Substitutions in a minibinder against a bacterial GIY-YIG domain-containing protein

The target, a bacterial GIY-YIG domain-containing protein: MMKIKIHWTTALTLRADPQLIYSPSVLESVDDVPGVYVFARKYGSRVTPLYVGKALNLKGRIKQQLNNLRLMRQIQDWEKNGARVLLLGYLKVHGSQDVGTALDVIERALIEHGLAEGHPLVNVQGTRTPFHTLSFTGNRMSEQVAPRQMFVKA

The starting design, a minibinder of 94 residues: MSIDLRLRKGNASIRIRAEPIPGTGRYRAVIEVRVDDLVIEVSGEIPAKDPKDLRRKLRKRAQFAILIAALSAPSGTAVPVARVLSDLLFRLLS

Co-folded model of the target and the binder:
């Protein structure tokens, strides 16, 4: 049996900092465990993912990203209105699949889901790879129907 | 209001649970997607204004779990896995 568990934490609001673009104080709420992270814009009820990443050591990787001023500037400047938030998905894997492989799958799923939803993910624009589009045959019965398309690498 | 929905067809199943966290406007949610011996579990707290908002957010998390299942499945089976699970999700939340 292979089991992949993802636990999403409550979104963390990024706060301005005099030295950096966003304060590293958010790190106090980040565990140093394997997982995925999403920098996003929150405006009202709308959450727009802007950057997706993964790490074996989430806290250390988020610290590195907060010091990446070019990236933080891009996140800050994308539609100036709205809050900037950090979404964390902590990972546990049971069975024969290793954690690194699971992180790759989950990160790819987040990117592909965001692209299918039409979100402007920053971290794929310069590295796009041709993808096969998977289409599901069937009637569109309501807005409750699952995604009609998925993107997979050939 | 709490949710505990489950549906199985053959070797595939989905379970969606959500319990209100008293006084917070948030729900503790757990979504499990299974095909054969592959199990994807996605959990966390979901802020929701009302049952319609909660249902919409649960659907999005289930769709994400289905995508992970399809990407984790043996080569060449991604579309069948996604299709069977998507059909279950539609029935479960329709």
């Amino acid at each position: 049996m292979m089991k992949i568990k993802i636990h999403w934490t409550t979104a963390l609001t990024l706060r301005a900092d005099p030295q950096l673009i966003y304060s590293p104080s958010v790190l106090e709420s980040v565990d140093d465990v394997p997982g995925v992270y999403v920098f996003a814009r929150k405006y009202g009820s709308r959450v727009t993912p802007l950057y997706v990443g993964k790490a074996l050591n989430l806290k250390g990787r988020i610290k590195q990203q907060l010091n990446n001023l070019r990236l933080m500037r891009q996140i800050q400047d994308w539609e100036k209105n709205g809050a900037r938030v950090l979404l964390l998905g902590y990972l546990k894997v049971h069975g024969s699949q290793d954690v690194g492989t699971a992180l790759d799958v989950i990160e790819r799923a987040l990117i592909e889901h965001g692209l299918a939803e039409g979100h402007p993910l920053v971290n794929v624009q310069g590295t796009r790879t041709p993808f096969h589009t998977l289409s599901f045959t069937g009637n569109r019965m309501s807005e409750q129907v699952a995604p009609r398309q998925m993107f997979v690498k050939a | 209001m709490s949710i505990d929905l489950r549906l199985r067809k053959g070797n595939a199943s989905i379970r969606i649970r959500a319990e209100p966290i008293p006084g917070t406007g948030r729900y503790r949610a757990v979504i499990e997607v299974r095909v054969d011996d592959l199990v994807i579990e996605v959990s966390g707290e979901i802020p929701a204004k009302d049952p319609k908002d909660l249902r919409r957010k649960l659907r999005k998390r289930a769709q994400f779990a289905i995508l992970i299942a399809a990407l984790s499945a043996p080569s060449g089976t991604a579309v069948p896995v996604a299709r069977v699970l998507s059909d279950l999700l539609f029935r479960l939340l329709s």

The site has two main parts, a strand running from target M2 to W8 and a helical surface from target V105 to H113. Strand 4 of the binder pairs with the target strand through backbone hydrogen bonds made by binder V39, E41 and S43. Binder helix 1 lays F64, L67 and L71 against the helical surface, and binder helix 2 reaches target L134, V145 and M150.

All structures and binding outcomes here are computational estimates, and none has been measured. Each trial modifies the reference, meaning the best design so far, and is judged against it.

1. R83->P is predicted to be severely damaging. In the starting design, R83 lies in binder helix 2 and only grazes target F136, so little direct contact is at stake. Proline, however, lacks the amide hydrogen that a helix uses for its backbone bonds. Disruption of the helix may be why the variant has no reliable placement on the target.

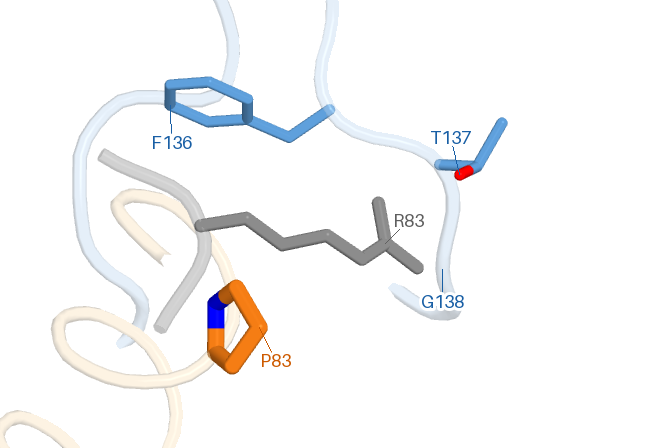
R83->P laid onto the reference pose, with the old side chain in gray, the new one in orange and target F136, T137 and G138 in blue. In every panel, a dashed line is a polar contact in that particular model; some don't hold up in repeat predictions, and the text doesn't count them.

2. S43->K makes the design far less likely to bind, by the model. Binder S43 pairs its backbone with target I6 and W8 and also hydrogen-bonds to target H7. The lysine variant yields no dependable complex. A small hydroxyl side chain plausibly fits beside H7 where a long, charged one does not.

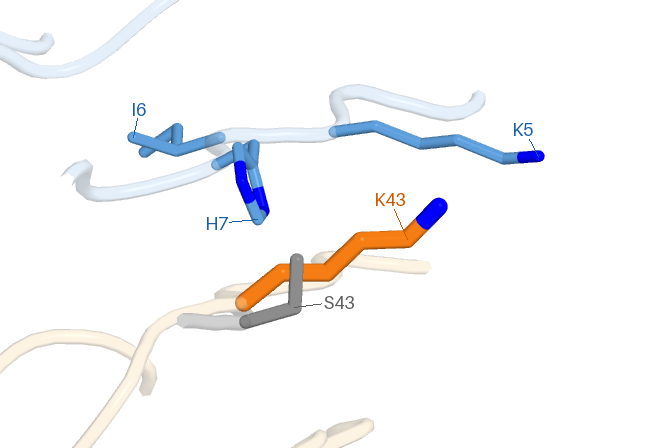
S43->K on the reference pose, beside target K5, I6 and H7.

3. V39->R is predicted to diminish binding sharply. The valine, in binder strand 4, makes backbone bonds to target M2 and I4 and rests against target K3. Arginine replaces a good strand former and brings a positive charge next to that lysine. Either effect could explain why the binder's position becomes uncertain.

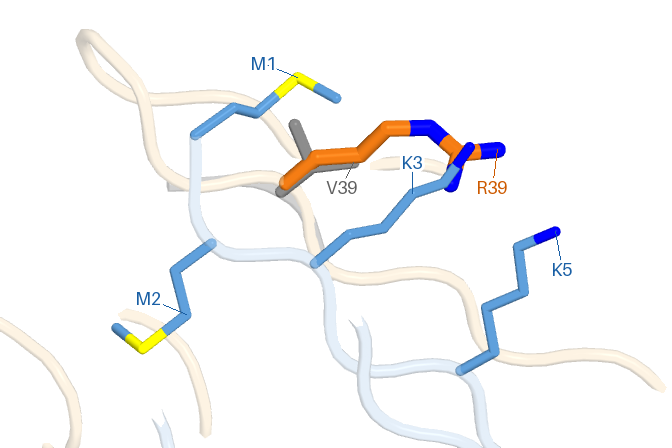
V39->R on the reference pose, with target M1, M2, K3 and K5.

4. E41->S/R83->H/S86->D is predicted to be very damaging. Binder E41 pairs with target I4 and I6 and lies along target K5, while R83 and S86 in helix 2 make only glancing contact near target F136. Serine would offer K5 less surface and no complementary charge. With three substitutions and no trustworthy pose, though, the cause cannot be assigned.

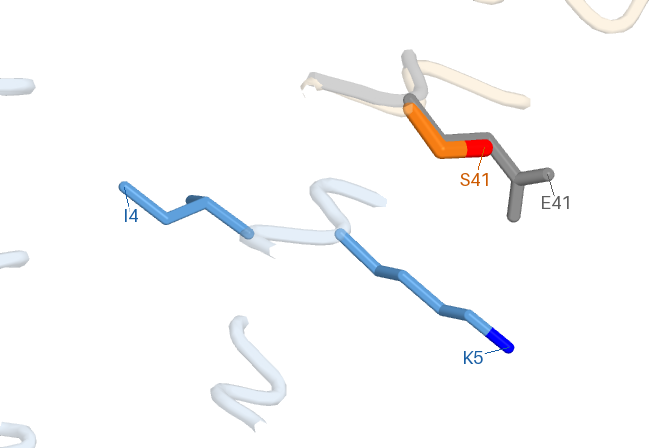
E41->S on the reference pose, next to target I4 and K5.

5. With V42->I/I68->Y/F90->V, the model finds binding much less likely and settles on no clear complex. In the reference, binder V42 brushes target I6 and W8, I68 sits lightly against target I6, V105, I106 and A109, and F90 rests on target V145. Tyrosine may crowd the space between the target's strand and helix, although either of the other substitutions could contribute.

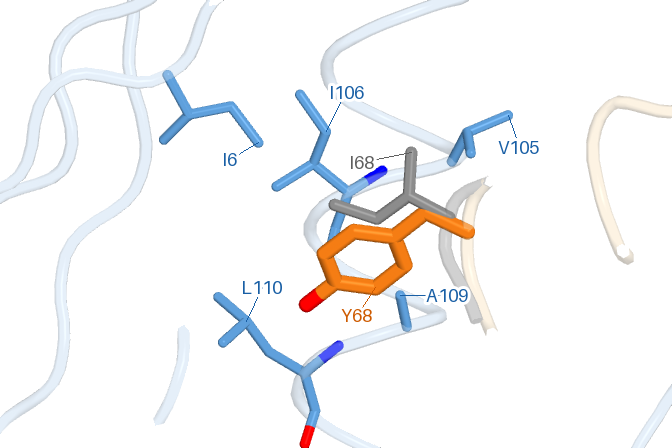
I68->Y on the reference pose, among target I6, V105, I106, A109 and L110.

6. E45->D is predicted to boost binding greatly. Shortening this strand 4 side chain by one methylene removes its hydrogen bond to target T10 and leaves only a faint contact with target W8. Elsewhere on the strand, binder E41 gains a salt bridge to target K3. The local contacts do not explain the improvement, but the new bridge suggests that the paired strands may sit together better. This variant becomes the reference.

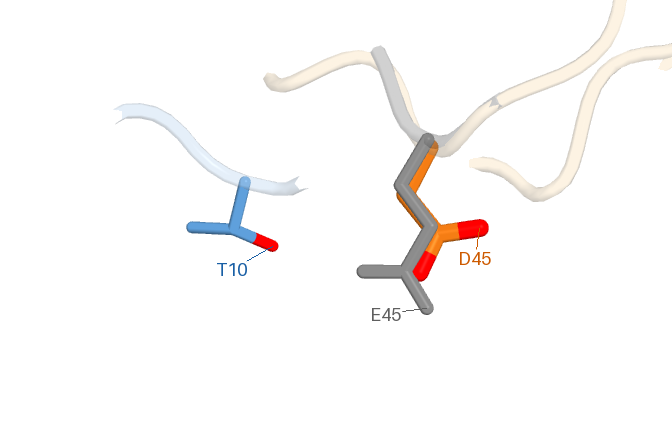
E45->D, shown with target T10.

7. E41->R/A82->S/R83->Q is predicted to diminish binding severely, and its pose is unresolved. The helix 2 positions offer little in the new reference, where A82 skims target F136 and R83 has no lasting contact. The charge reversal at binder position 41 is the likeliest cause, since it would put arginine beside target K3 and K5, but the trial does not isolate it.

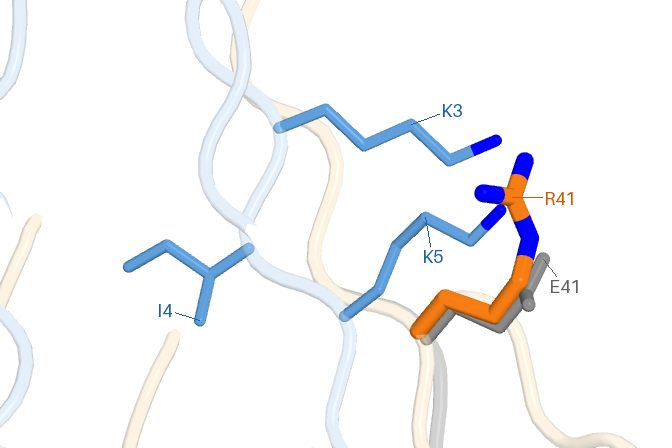
E41->R on the reference pose, facing target K3, I4 and K5.

8. E41->L/S72->N/V79->R leaves the design far less likely to bind, by the model. Binder S72 in helix 1 lightly meets target M2, I4 and V105, and V79 in helix 2 has no steady partner. Leucine at position 41 could still lie along target K5 but cannot form the salt bridge to K3. That loss may matter, though no convincing complex emerges to show it.

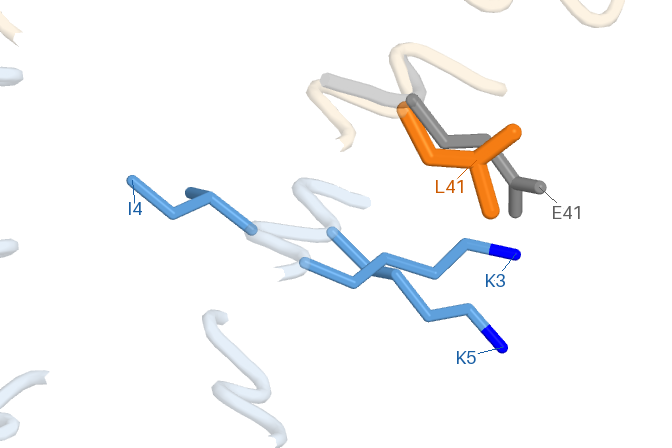
E41->L on the reference pose, near target K3, I4 and K5.

9. E41->Q/S43->Q/R83->Y is predicted to be highly damaging, with no well-defined pose. Glutamine keeps roughly the shape of binder E41 but lacks the charge that attracts target K3. At position 43 it is much longer than the serine that bonds to target H7. As binder R83 makes no steady contact, the two strand substitutions are the more natural suspects.

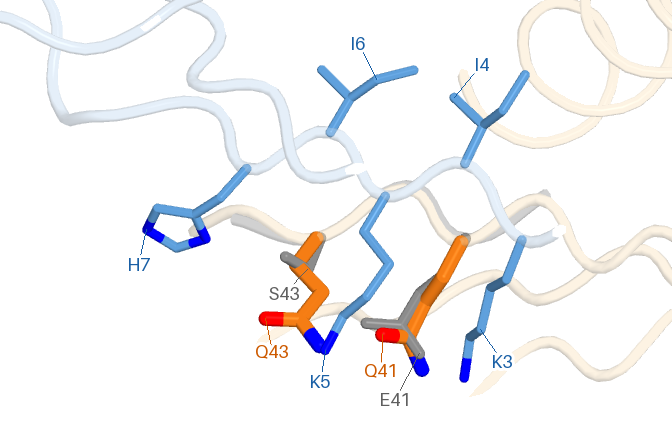
E41->Q/S43->Q on the reference pose, along target K3 to H7.

10. S43->N is predicted to diminish binding greatly. Asparagine is neutral and can form hydrogen bonds, yet the binder can no longer be placed with confidence. Taken with the lysine and glutamine variants, this suggests that polarity is insufficient at binder position 43. The pairing with target I6 and W8 and the bond to H7 may depend on serine's small size.

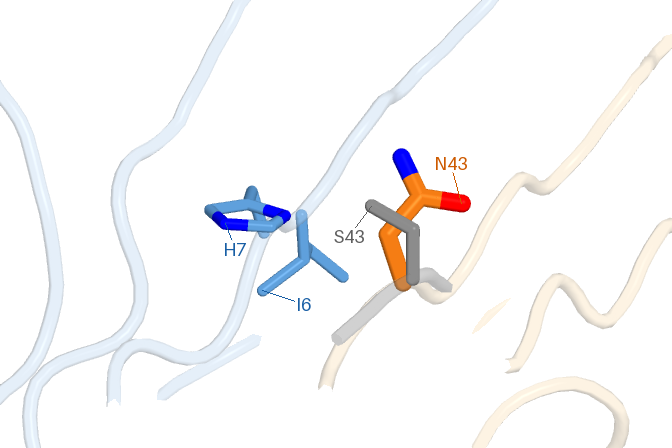
S43->N on the reference pose, beside target I6 and H7.

11. Q63->L makes binding less likely, by the model. The glutamine, in binder helix 1, only brushes target H113. Leucine instead settles against target V145, A146 and P147, and the binder shifts. The added nonpolar contact does not explain the decline, so the movement may carry a cost elsewhere.

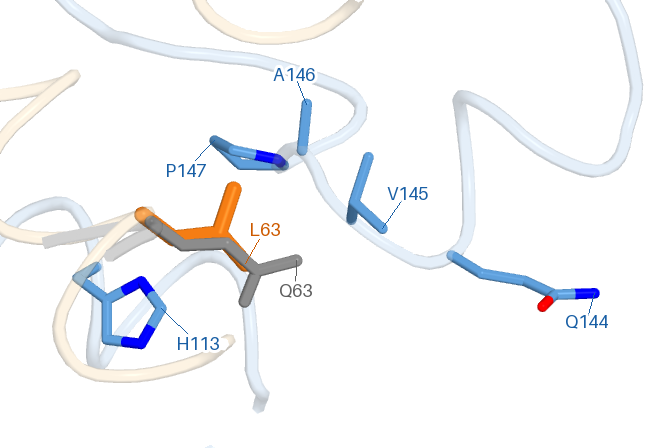
Q63->L, with target H113 and Q144 to P147.

12. D37->G/D53->E/A70->V is predicted to be strongly damaging and gives no reliable complex. Binder D37, in the loop before strand 4, lies against target M1 and makes a backbone bond to M2. D53 and A70 in helix 1 have no persistent target contact. Glycine may loosen the end of the strand pairing, or valine may disturb the binder's own helix.

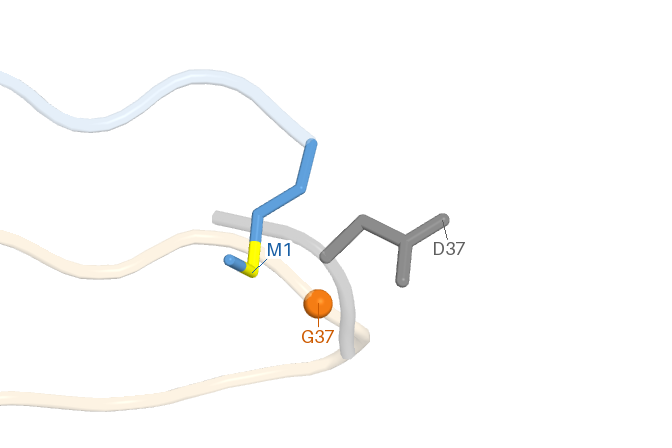
D37->G, next to target M1.

13. D37->L/V42->L/R83->Q is predicted to diminish binding. Binder L37 keeps the backbone bond to target M2 but loses the packing against M1. L42 makes firmer contact with target I6 than valine does, and position 83 remains disengaged. The pose also moves, and these contacts do not single out a cause.

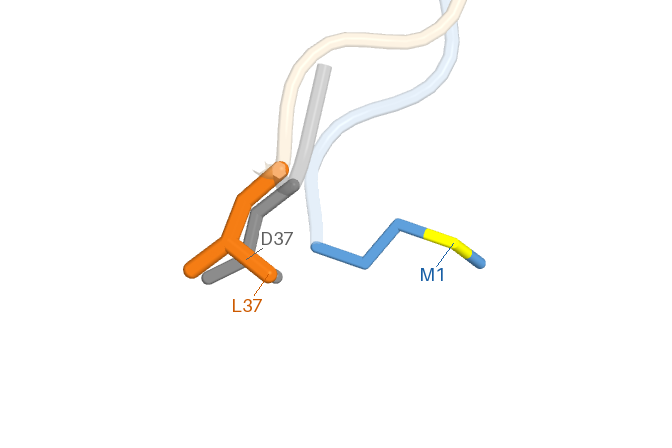
D37->L, next to target M1.

14. D37->N/Q63->R/I68->V is predicted to be advantageous. Binder N37 keeps the backbone bond to target M2 while giving up the packing on M1, and V68 rests against target I106 as isoleucine does. The largest change is at binder R63, which hydrogen-bonds to the backbone of target Q144 and V145 and lies against V145 and A146. Unlike the leucine of trial 11, arginine can donate side-chain hydrogen bonds to backbone carbonyls. This may account for the gain, although R63 is not tested alone. All three substitutions enter the reference.

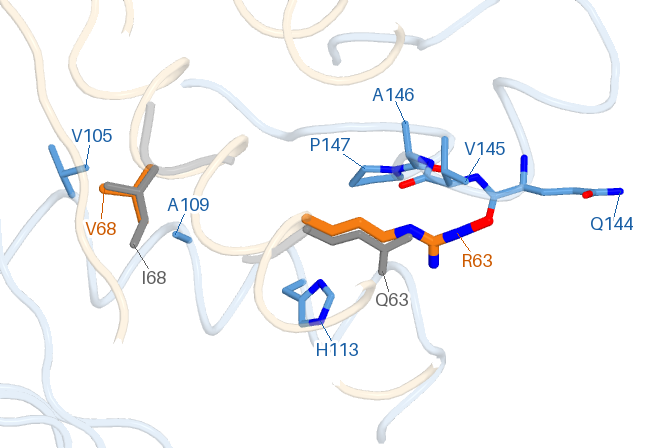
Q63->R/I68->V, with target V105, A109, H113 and Q144 to P147.

15. N37->F/R63->Y/V68->M is much less likely to bind, by the model, and has no secure pose. Tyrosine is unlikely to reproduce the bonds from binder R63 to target Q144 and V145. Methionine puts a longer side chain by target I106, and phenylalanine adds a large nonpolar group to the loop that meets target M2. Any of these could be responsible.

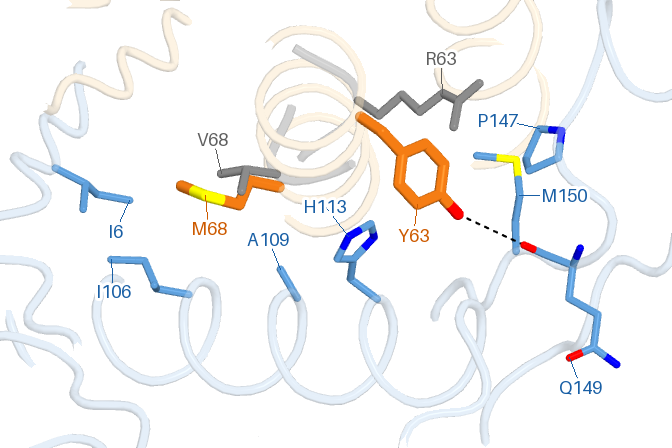
R63->Y/V68->M, among target residues including I106, A109, H113 and P147.

16. For E41->D/R63->W/F64->M, the prediction is greatly diminished binding, with the complex left uncertain. Aspartate keeps the charge of binder E41 but has less reach toward target K3 and K5. Tryptophan removes the guanidinium group at position 63, and methionine replaces the ring of binder F64, which packs against target I6, W8, A109 and L110. Three well-engaged positions change at once, so their effects cannot be separated.

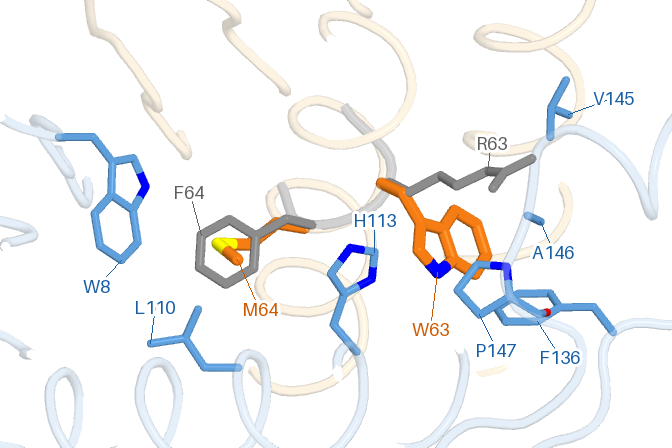
R63->W/F64->M on the reference pose, with target W8, L110, H113, F136 and V145 to P147.

17. V42->N/R61->M/L67->K is predicted to boost binding. Binder N42 turns a marginal contact with target W8 into a hydrogen bond, while position 61 in helix 1 loses its slight touch on the same residue. Binder L67 lies against target A109, E112, H113 and M150, whereas K67 keeps the packing on A109 and E112 and adds a salt bridge to E112. Lysine seems suited to this spot because it has a nonpolar stem and a charged tip. The pose shifts, and no one substitution can take the credit. All three are carried forward.

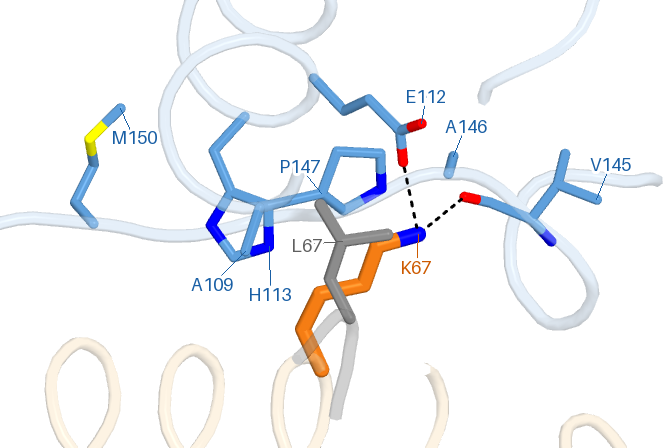
L67->K, with target residues including A109, E112, H113 and M150.

18. V39->D/K67->F/V68->S is predicted to be severely damaging. Binder D39 retains the backbone bonds to target M2 and I4 and the contact with K3, but no longer rests on M1. F67 adds packing against target H113 at the expense of the salt bridge to E112, and S68, like the valine it replaces, only grazes the target helix. The binder moves, and its E41 loses the bridge to target K3. Losing both charge pairs plausibly outweighs the aromatic contact.

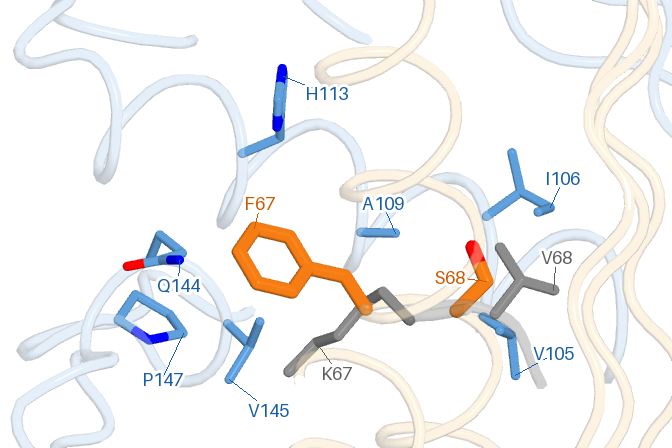
K67->F/V68->S, with target residues including V105, I106, A109 and H113.

The best design is the variant from trial 17, which carries D37->N/V42->N/E45->D/R61->M/Q63->R/L67->K/I68->V. By the model, it is far more likely to bind than the starting design, and its interface is predicted with confidence.

Its sequence is: MSIDLRLRKGNASIRIRAEPIPGTGRYRAVIEVRVDNLVIENSGDIPAKDPKDLRRKLRKMARFAIKVAALSAPSGTAVPVARVLSDLLFRLLS

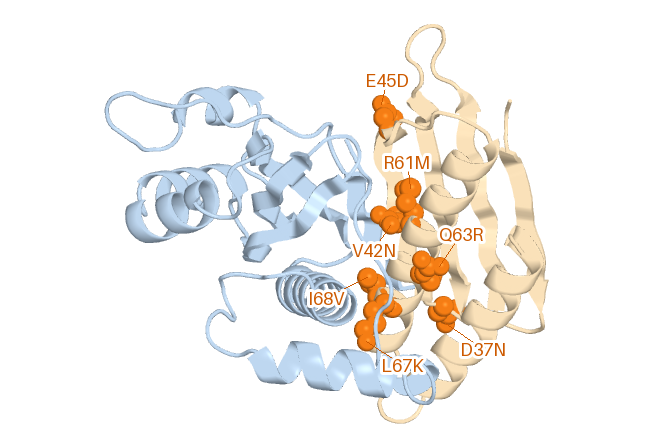
The whole final complex, with the target in pale blue, the binder in pale orange and the side chains that differ from the start as orange spheres.

Against this target, the predictions favor a binder strand that pairs with target M2, I4, I6 and W8 through the backbone at binder positions 37, 39, 41 and 43. The preferred side chains are valine at 39, glutamate at 41 beside target K3 and K5, and a small serine at 43 beside target H7. Every replacement of E41 fares poorly in the model, although each comes with other substitutions. Nonpolar L38 and I40 cover target M2 and I4, and N42 offers a hydrogen bond to target W8. Aspartate is strongly preferred to glutamate at binder position 45, despite making little contact.

On binder helix 1, the predictions favor F64 against target A109 and L110, L71 against target V105, R108 and A109, and a lysine at 67 that both packs and pairs with target E112. Arginine at 63 and a compact valine at 68 arrive with a predicted gain, but neither is among the main contacts of the final pose. The clearest things to avoid in the binder are proline within helix 2, arginine at 39 and larger side chains at 43. Combined substitutions also argue, less directly, against tyrosine or methionine at 68 and against trading either salt bridge for more nonpolar surface.